# Editing a minibinder against a Haloarchaeobius oxidase-family protein

How can a small helical protein grip a surface where glutamates are interspersed with hydrophobic side chains and exposed backbone? It must cover the greasy patches while leaving charged and polar groups with partners. Here that surface belongs to a pyridoxamine 5'-phosphate oxidase family protein from Haloarchaeobius, possibly just one domain of it.

Target sequence: MEHVEYVYTFGMEPDEVERRLTEQGHGTLALADEGDAYAIPISYHYDAEDERILVRLAEHEGSDKMHYAETTTTATLVLYGSPESDESWSIVVRGGLTPADDLTDAEINELYQPIRVFGEDVAELEPTFWALHPDEITGRRTGDVGEE

Starting binder: SGIFMKLMDLEREFEKNVSDPEKALEVLKEAKEEMEDYLKENIKSEKEYEKIMKEVTLMALYLRIKIENGEFSAQQRKKMFHRIVFNFFNFIH

In silico complex, binder last:
């Protein structure tokens, strides 16, 4: 992905954005069906090499998340942190969302290692993965006195 | 309060105690128990209950073993705990 745009305010550097994306591993995924917004908490894995974010969308009876995942033109991932008395930060990632049926062995191990270590068959869990392909990443933080 | 608030409180408690294995394990156990209680009350399909509970159990056991063996950095332990909680939220939403 050669055209990911990073927009930084209040001193969040590209290296900090990448570090926090890598370390956080969870956030809120916002999807839309036209003007009908749908937001859910998710865990994710950031694959910096392939420049994509893998999310698992679990389906159960009465859940509409697959409809929104299939319909949304843009998906938005929001993550933020406010550890104790430290300054707050947030990152917003926007991009296309597509089914991920080409997981590498490394991605499978990262996402399913707890299951595979105990000898369970990952395919029997019927996992559904999607890839968020970032088009724009915006990072902000508070407490920027003397930084910007 | 609801399951969301309970698990978020436990997430903060886990983070505060991540460097103390005994306390971290106690928080992990409590989180798993809260998830199990919620599933028993709210998931009527036995097939779906067993599927979700199996994944929760295996993920919690994996993290427990890593903590007991002195493995995983504090950051890795926190990330795994968050994954357990947020996968659970994804299961029930």
């Amino acid at each position: 992905m050669e055209h990911v745009e990073y927009v930084y305010t209040f001193g969040m550097e590209p290296d900090e954005v990448e570090r926090r994306l890598t370390e956080q591993g969870h956030g809120t995924l916002a999807l839309a069906d036209e003007g009908d917004a749908y937001a859910i908490p998710i865990s994710y894995h950031y694959d910096a090499e392939d420049e994509r974010i893998l999310v698992r969308l679990a389906e159960h009876e009465g859940s509409d998340k697959m409809h929104y995942a299939e319909t949304t033109t843009t998906a938005t991932l929001v993550l933020y942190g406010s550890p104790e008395s430290d300054e707050s930060w947030s990152i917003v990632v926007r991009g296309g969302l597509t089914p991920a049926d080409d997981l590498t062995d490394a991605e499978i191990n990262e996402l399913y290692q707890p299951i595979r270590v105990f000898g369970e068959d990952v395919a029997e869990l019927e996992p559904t993965f999607w890839a968020l392909h970032p088009d724009e990443i915006t990072g902000r933080r508070t407490g920027d006195v003397g930084e910007e | 309060s609801g399951i969301f608030m309970k698990l978020m409180d436990l997430e903060r408690e886990f983070e505060k105690n991540v460097s103390d294995p005994e306390k971290a394990l106690e928080v992990l156990k409590e989180a798993k128990e809260e998830m199990e209680d919620y599933l028993k009350e709210n998931i009527k399909s036995e097939k779906e209950y067993e599927k979700i509970m199996k994944e929760v159990t295996l993920m919690a056991l994996y993290l427990r073993i890593k903590i007991e063996n002195g493995e995983f950095s504090a950051q890795q332990r926190k990330k795994m705990f968050h994954r357990i909680v947020f996968n659970f939220f994804n299961f029930i939403h």

The 93-residue binder meets the target mainly through helices 3 and 4. All structures and binding effects here are a prediction model's educated guesses, not measurements. Edits are always in the binder, and each variant is compared with the parent sequence, the best design so far.

## F86R

Binder F86, on helix 4, rests against target H26, P41, I42 and S43. With arginine there, the modelled interface deteriorates sharply. No reliable bound arrangement emerges, probably because a flexible, charged side chain cannot replace a flat ring on this partly hydrophobic patch.

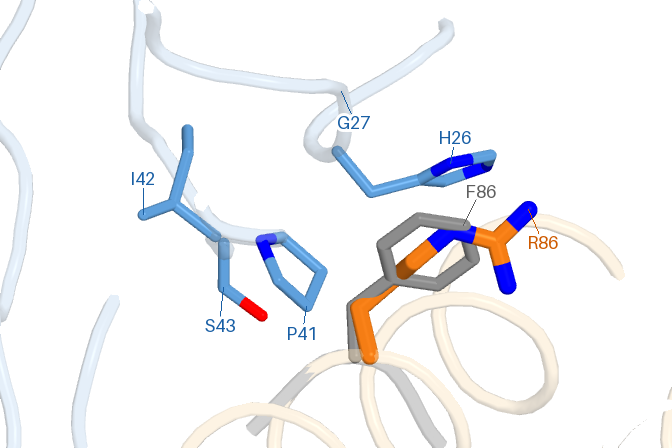
F86R beside target H26, G27, P41, I42 and S43, with the old side chain gray, the new one orange and target residues blue. Each close-up shows one of several predicted models, with close polar atoms joined by dashes; a bond that most other predictions lack is treated as absent in the text.

## K51R

On helix 3, K51 forms a salt bridge with target E126. Arginine leaves predicted binding essentially unchanged, and the parent stays. R51 keeps the bridge and leans on target L125, though binder Y62 and H93 each lose a contact. Either positive side chain seems adequate.

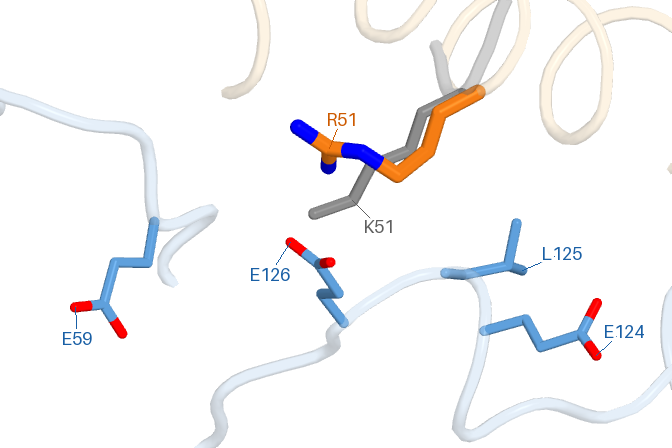
K51R with target E59, E124, L125 and E126.

## E15F

E15 lies on helix 1 and has no consistent contact with the target. The phenylalanine variant is a poorer predicted binder. The model cannot place it with confidence, a result the contacts do not explain.

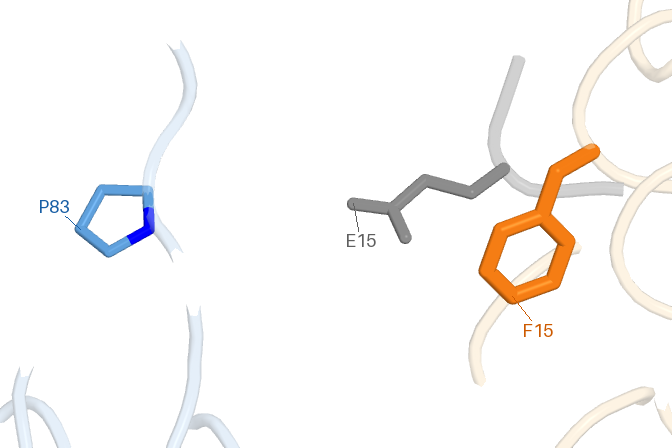
E15F with target P83.

## E55Y

E55, on helix 3, pairs with the positive charge of target R56. Tyrosine here is predicted to diminish binding. The docking becomes uncertain, plausibly because a bulky neutral ring cannot supply the salt bridge.

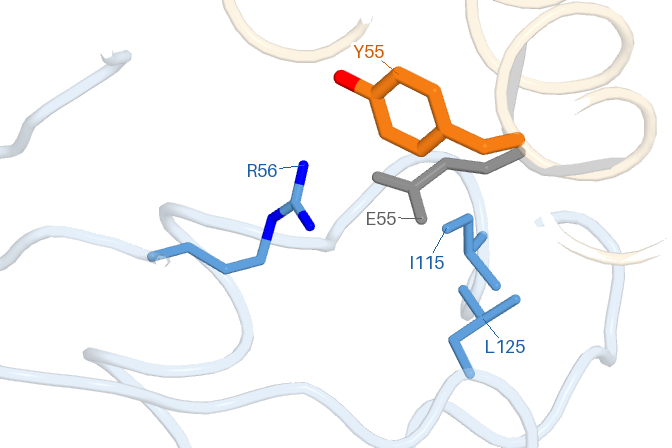
E55Y with target R56, I115 and L125.

## E15Y

Tyrosine now replaces E15, which has no regular target partner. The modelled interaction gets weaker. Y15 finds no partner either, while binder K79 and N90 lose hydrogen bonds to the target backbone. Both aromatic residues may act indirectly, perhaps by disturbing the binder's helices.

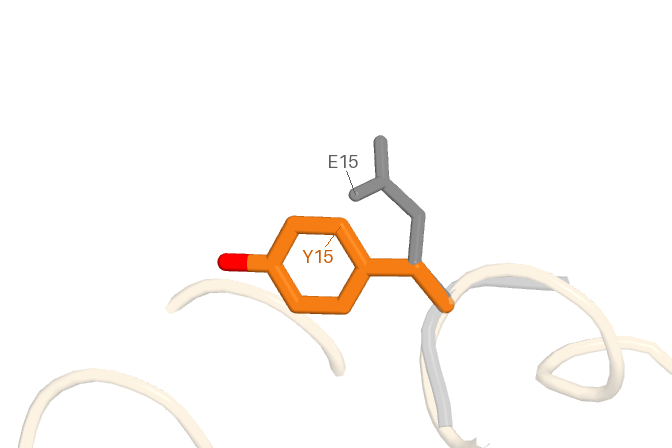
E15Y, with the old binder overlaid on the new pose and no target residue near enough to draw.

## L61V + F86Y

L61 on helix 3 touches target F118, and F86 covers target H26, P41, I42 and S43. Together, these edits make no appreciable difference to predicted binding and are not kept. Both new residues retain their predecessors' partners. Unlike arginine, tyrosine preserves the ring at 86, which likely matters, although the two edits could mask each other's effects.

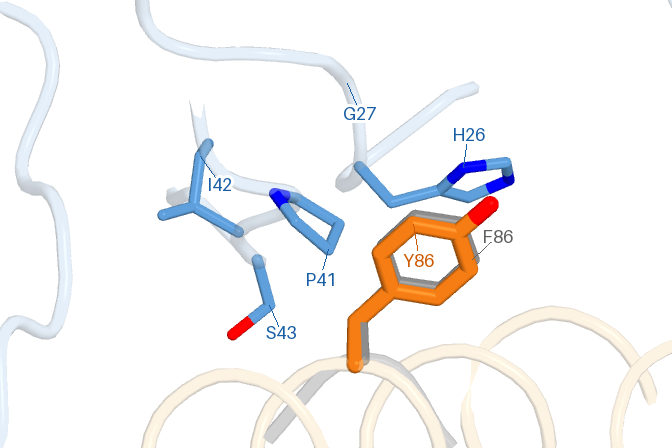
F86Y with target H26, G27, P41, I42 and S43.

## H82Y

H82, on helix 4, lies against target H26. With tyrosine, the modelled interface improves, and this variant becomes the parent sequence. Y82 still touches H26, while binder N87, N90 and F91 gain packing against target R56, K65 and H60, respectively. The benefit may come from how the whole helix settles.

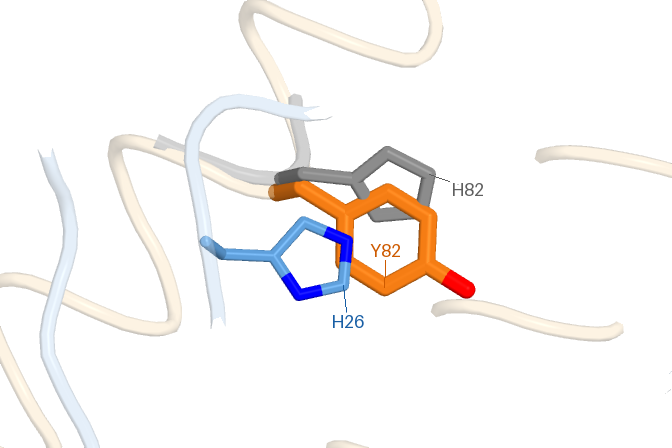
H82Y with target H26.

## E48D + Q75L

E48, on helix 3, touches target H60 and hydrogen-bonds to the backbone of target E61, close to that residue's negative charge. Q75, on helix 4, only grazes target E23. The pair is predicted to boost binding, and both edits enter the parent.

D48 keeps the same contacts, including the unfavorable charge pairing. L75 packs against E23, presumably along its hydrocarbon stem, and binder N87 and I92 gain backbone hydrogen bonds. Neither edit is tested alone, so the credit cannot be divided.

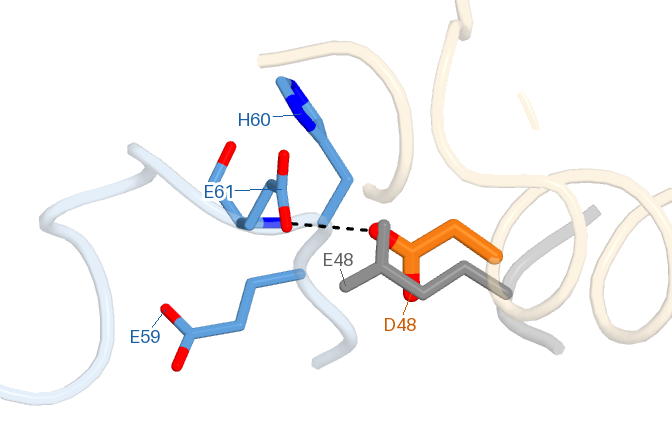
E48D with target E59, H60 and E61.

## E15D + Y82W

In this parent, E15 sits near the like-charged target E84, and Y82 contacts target H26. The double variant is expected to be a weaker binder. D15 has no lasting target contact, and W82 reaches target Q24 as well as H26, but binder N87 loses its backbone bond to target R56. Tryptophan's bulk might shift the helix, though E15D could equally be responsible.

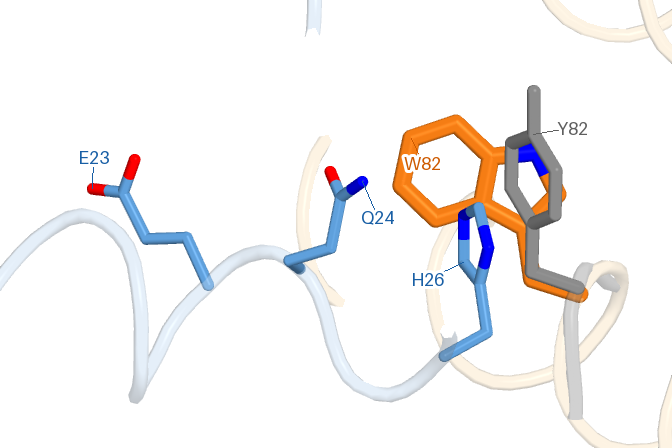
Y82W with target E23, Q24 and H26.

## N90Q

N90, on helix 4, hydrogen-bonds to the backbone of target P41 and A58 and packs against target L57 and K65. Lengthening it to glutamine gives a poorer predicted binder. Q90 bonds to the backbone of R56 in place of P41, and nearby binder N87 loses its hold on target S43 and R56. The extra methylene apparently upsets a closely fitted polar network.

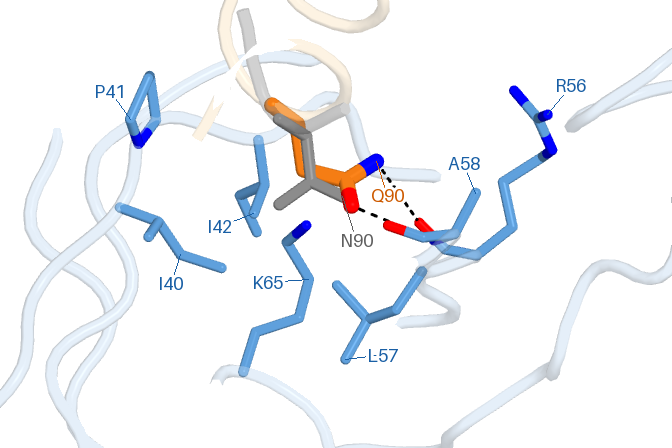
N90Q with target I40, P41, I42, R56, L57, A58 and K65.

## Y82N

Asparagine replaces the Y82 ring that rests on target H26. The modelled interaction gets stronger, making this the new parent sequence. N82 maintains the H26 contact, and binder R83 now packs against target L111 and hydrogen-bonds to its backbone. Since tyrosine also outperforms histidine, size alone cannot explain this position; its influence on neighboring residues may matter more.

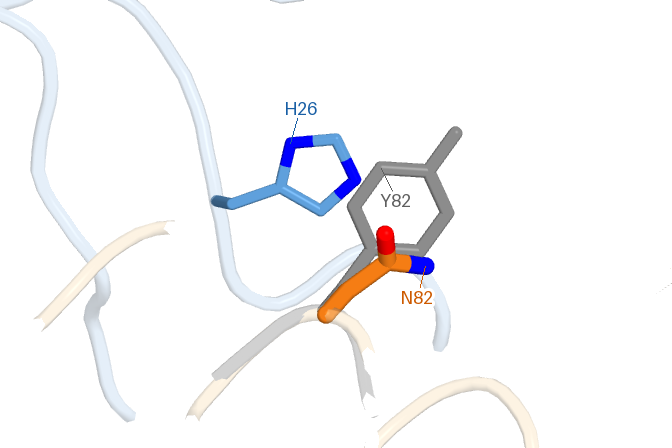
Y82N with target H26.

## F91L

F91, near the end of helix 4, lies across target E59 and H60. The leucine variant is expected to be a much weaker binder. L91 contacts target A58 instead, and binder N87 and N90 lose hydrogen bonds to target S43 and P41. Hydrophobicity alone seems insufficient: the ring's reach and flat face probably steady this end of the helix.

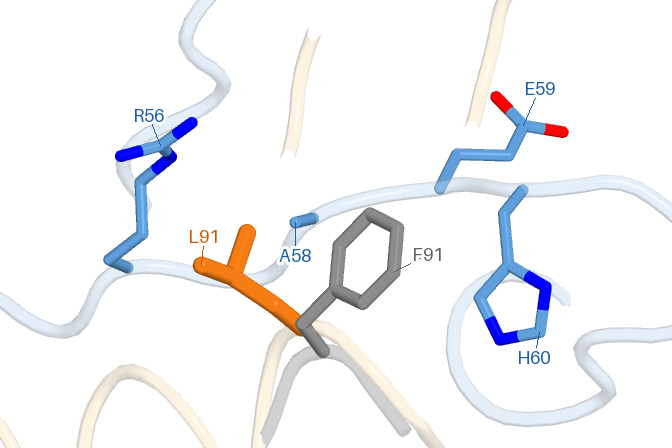
F91L with target R56, A58, E59 and H60.

## N87Y

N87, on helix 4, hydrogen-bonds to target S43, packs against target R56 and bonds to it through the backbone. The modelled interface deteriorates with tyrosine. Y87 touches R56 and A58 but makes neither hydrogen bond, and binder R83 releases target L111. The ring is probably too large for this polar niche.

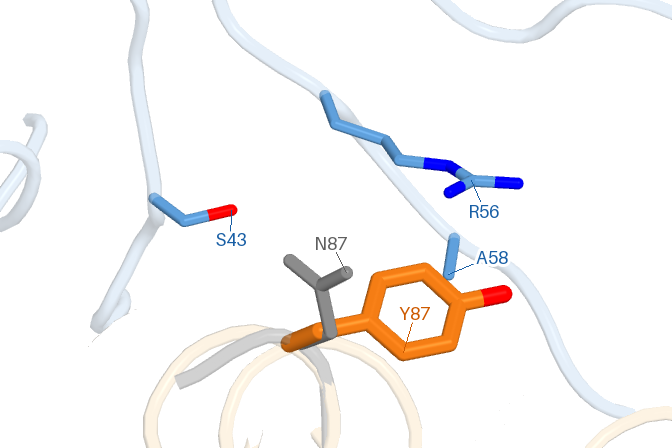
N87Y with target S43, R56 and A58.

## N87D

Aspartate preserves the shape of N87, the partner of target S43 and R56, while adding a negative charge. It is predicted to diminish binding. D87 keeps the S43 bond but loses R56, despite their opposite charges. Taken with N87Y, this suggests that the site favors a side chain both small and neutral.

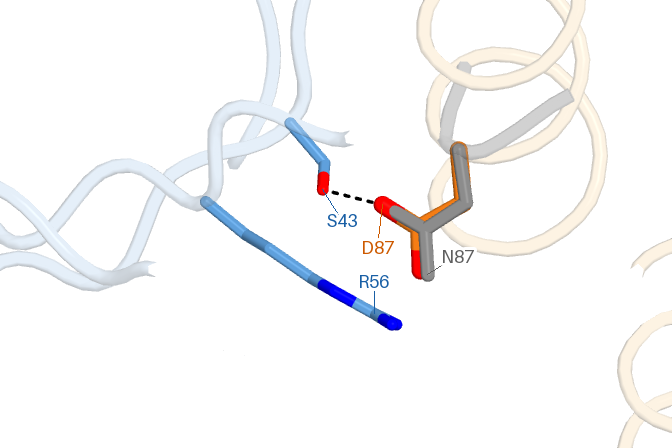
N87D with target S43 and R56.

## K54H

K54, on helix 3, forms a salt bridge with target E120 and packs against E120 and L125. Histidine makes the modelled interaction far weaker. H54 manages only a hydrogen bond to E120, and binder L58 loses target I115. Shorter and mostly uncharged, histidine likely replaces neither lysine's charge nor its hydrocarbon reach.

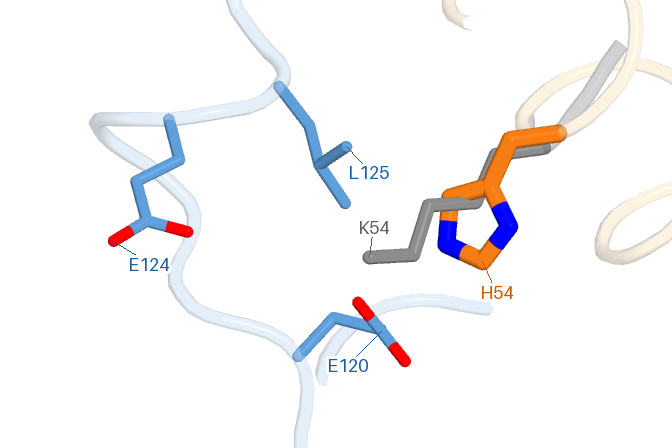
K54H with target E120, E124 and L125.

## What this target wants

The best design carries E48D + Q75L + H82N. It is a far better predicted binder than the start, with a confidently modelled interface.

Final binder: SGIFMKLMDLEREFEKNVSDPEKALEVLKEAKEEMEDYLKENIKSEKDYEKIMKEVTLMALYLRIKIENGEFSALQRKKMFNRIVFNFFNFIH

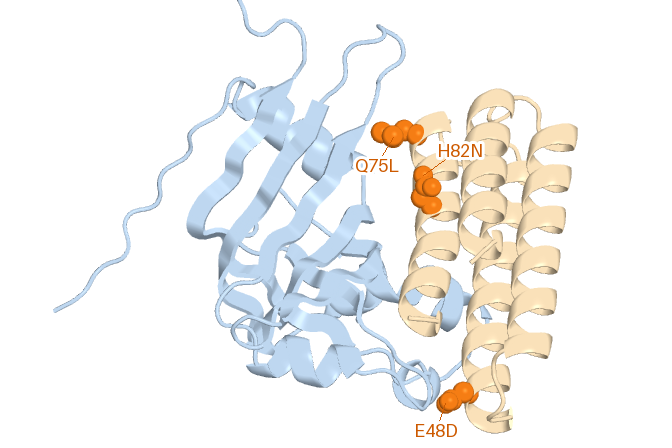
The final complex, with the target pale blue, the binder pale orange and side chains that differ from the start as orange spheres.

On binder helix 4, the predictions favor aromatic rings at 86, against target H26 and P41 to S43, and at 91, against target E59 and H60. Between them, asparagines at 87 and 90 supply short, neutral hydrogen-bonding groups. Asparagine is also the best residue tried at 82, while D48 on helix 3 and L75 are supported only as a pair.

On helix 3, the models favor complementary charges: lysine at 54 for target E120, glutamate at 55 for target R56, and lysine or arginine at 51 for target E126. Binder L58, L61, Y62 and I65 cover the hydrophobic patch around target F118, though their individual roles are largely untested.

The predictions argue against removing the rings at 86 or 91, enlarging 87 or 90, making 87 acidic, or giving up the salt bridges at 54 and 55. They also disfavor aromatics at 15, even though that position lies outside the main interface.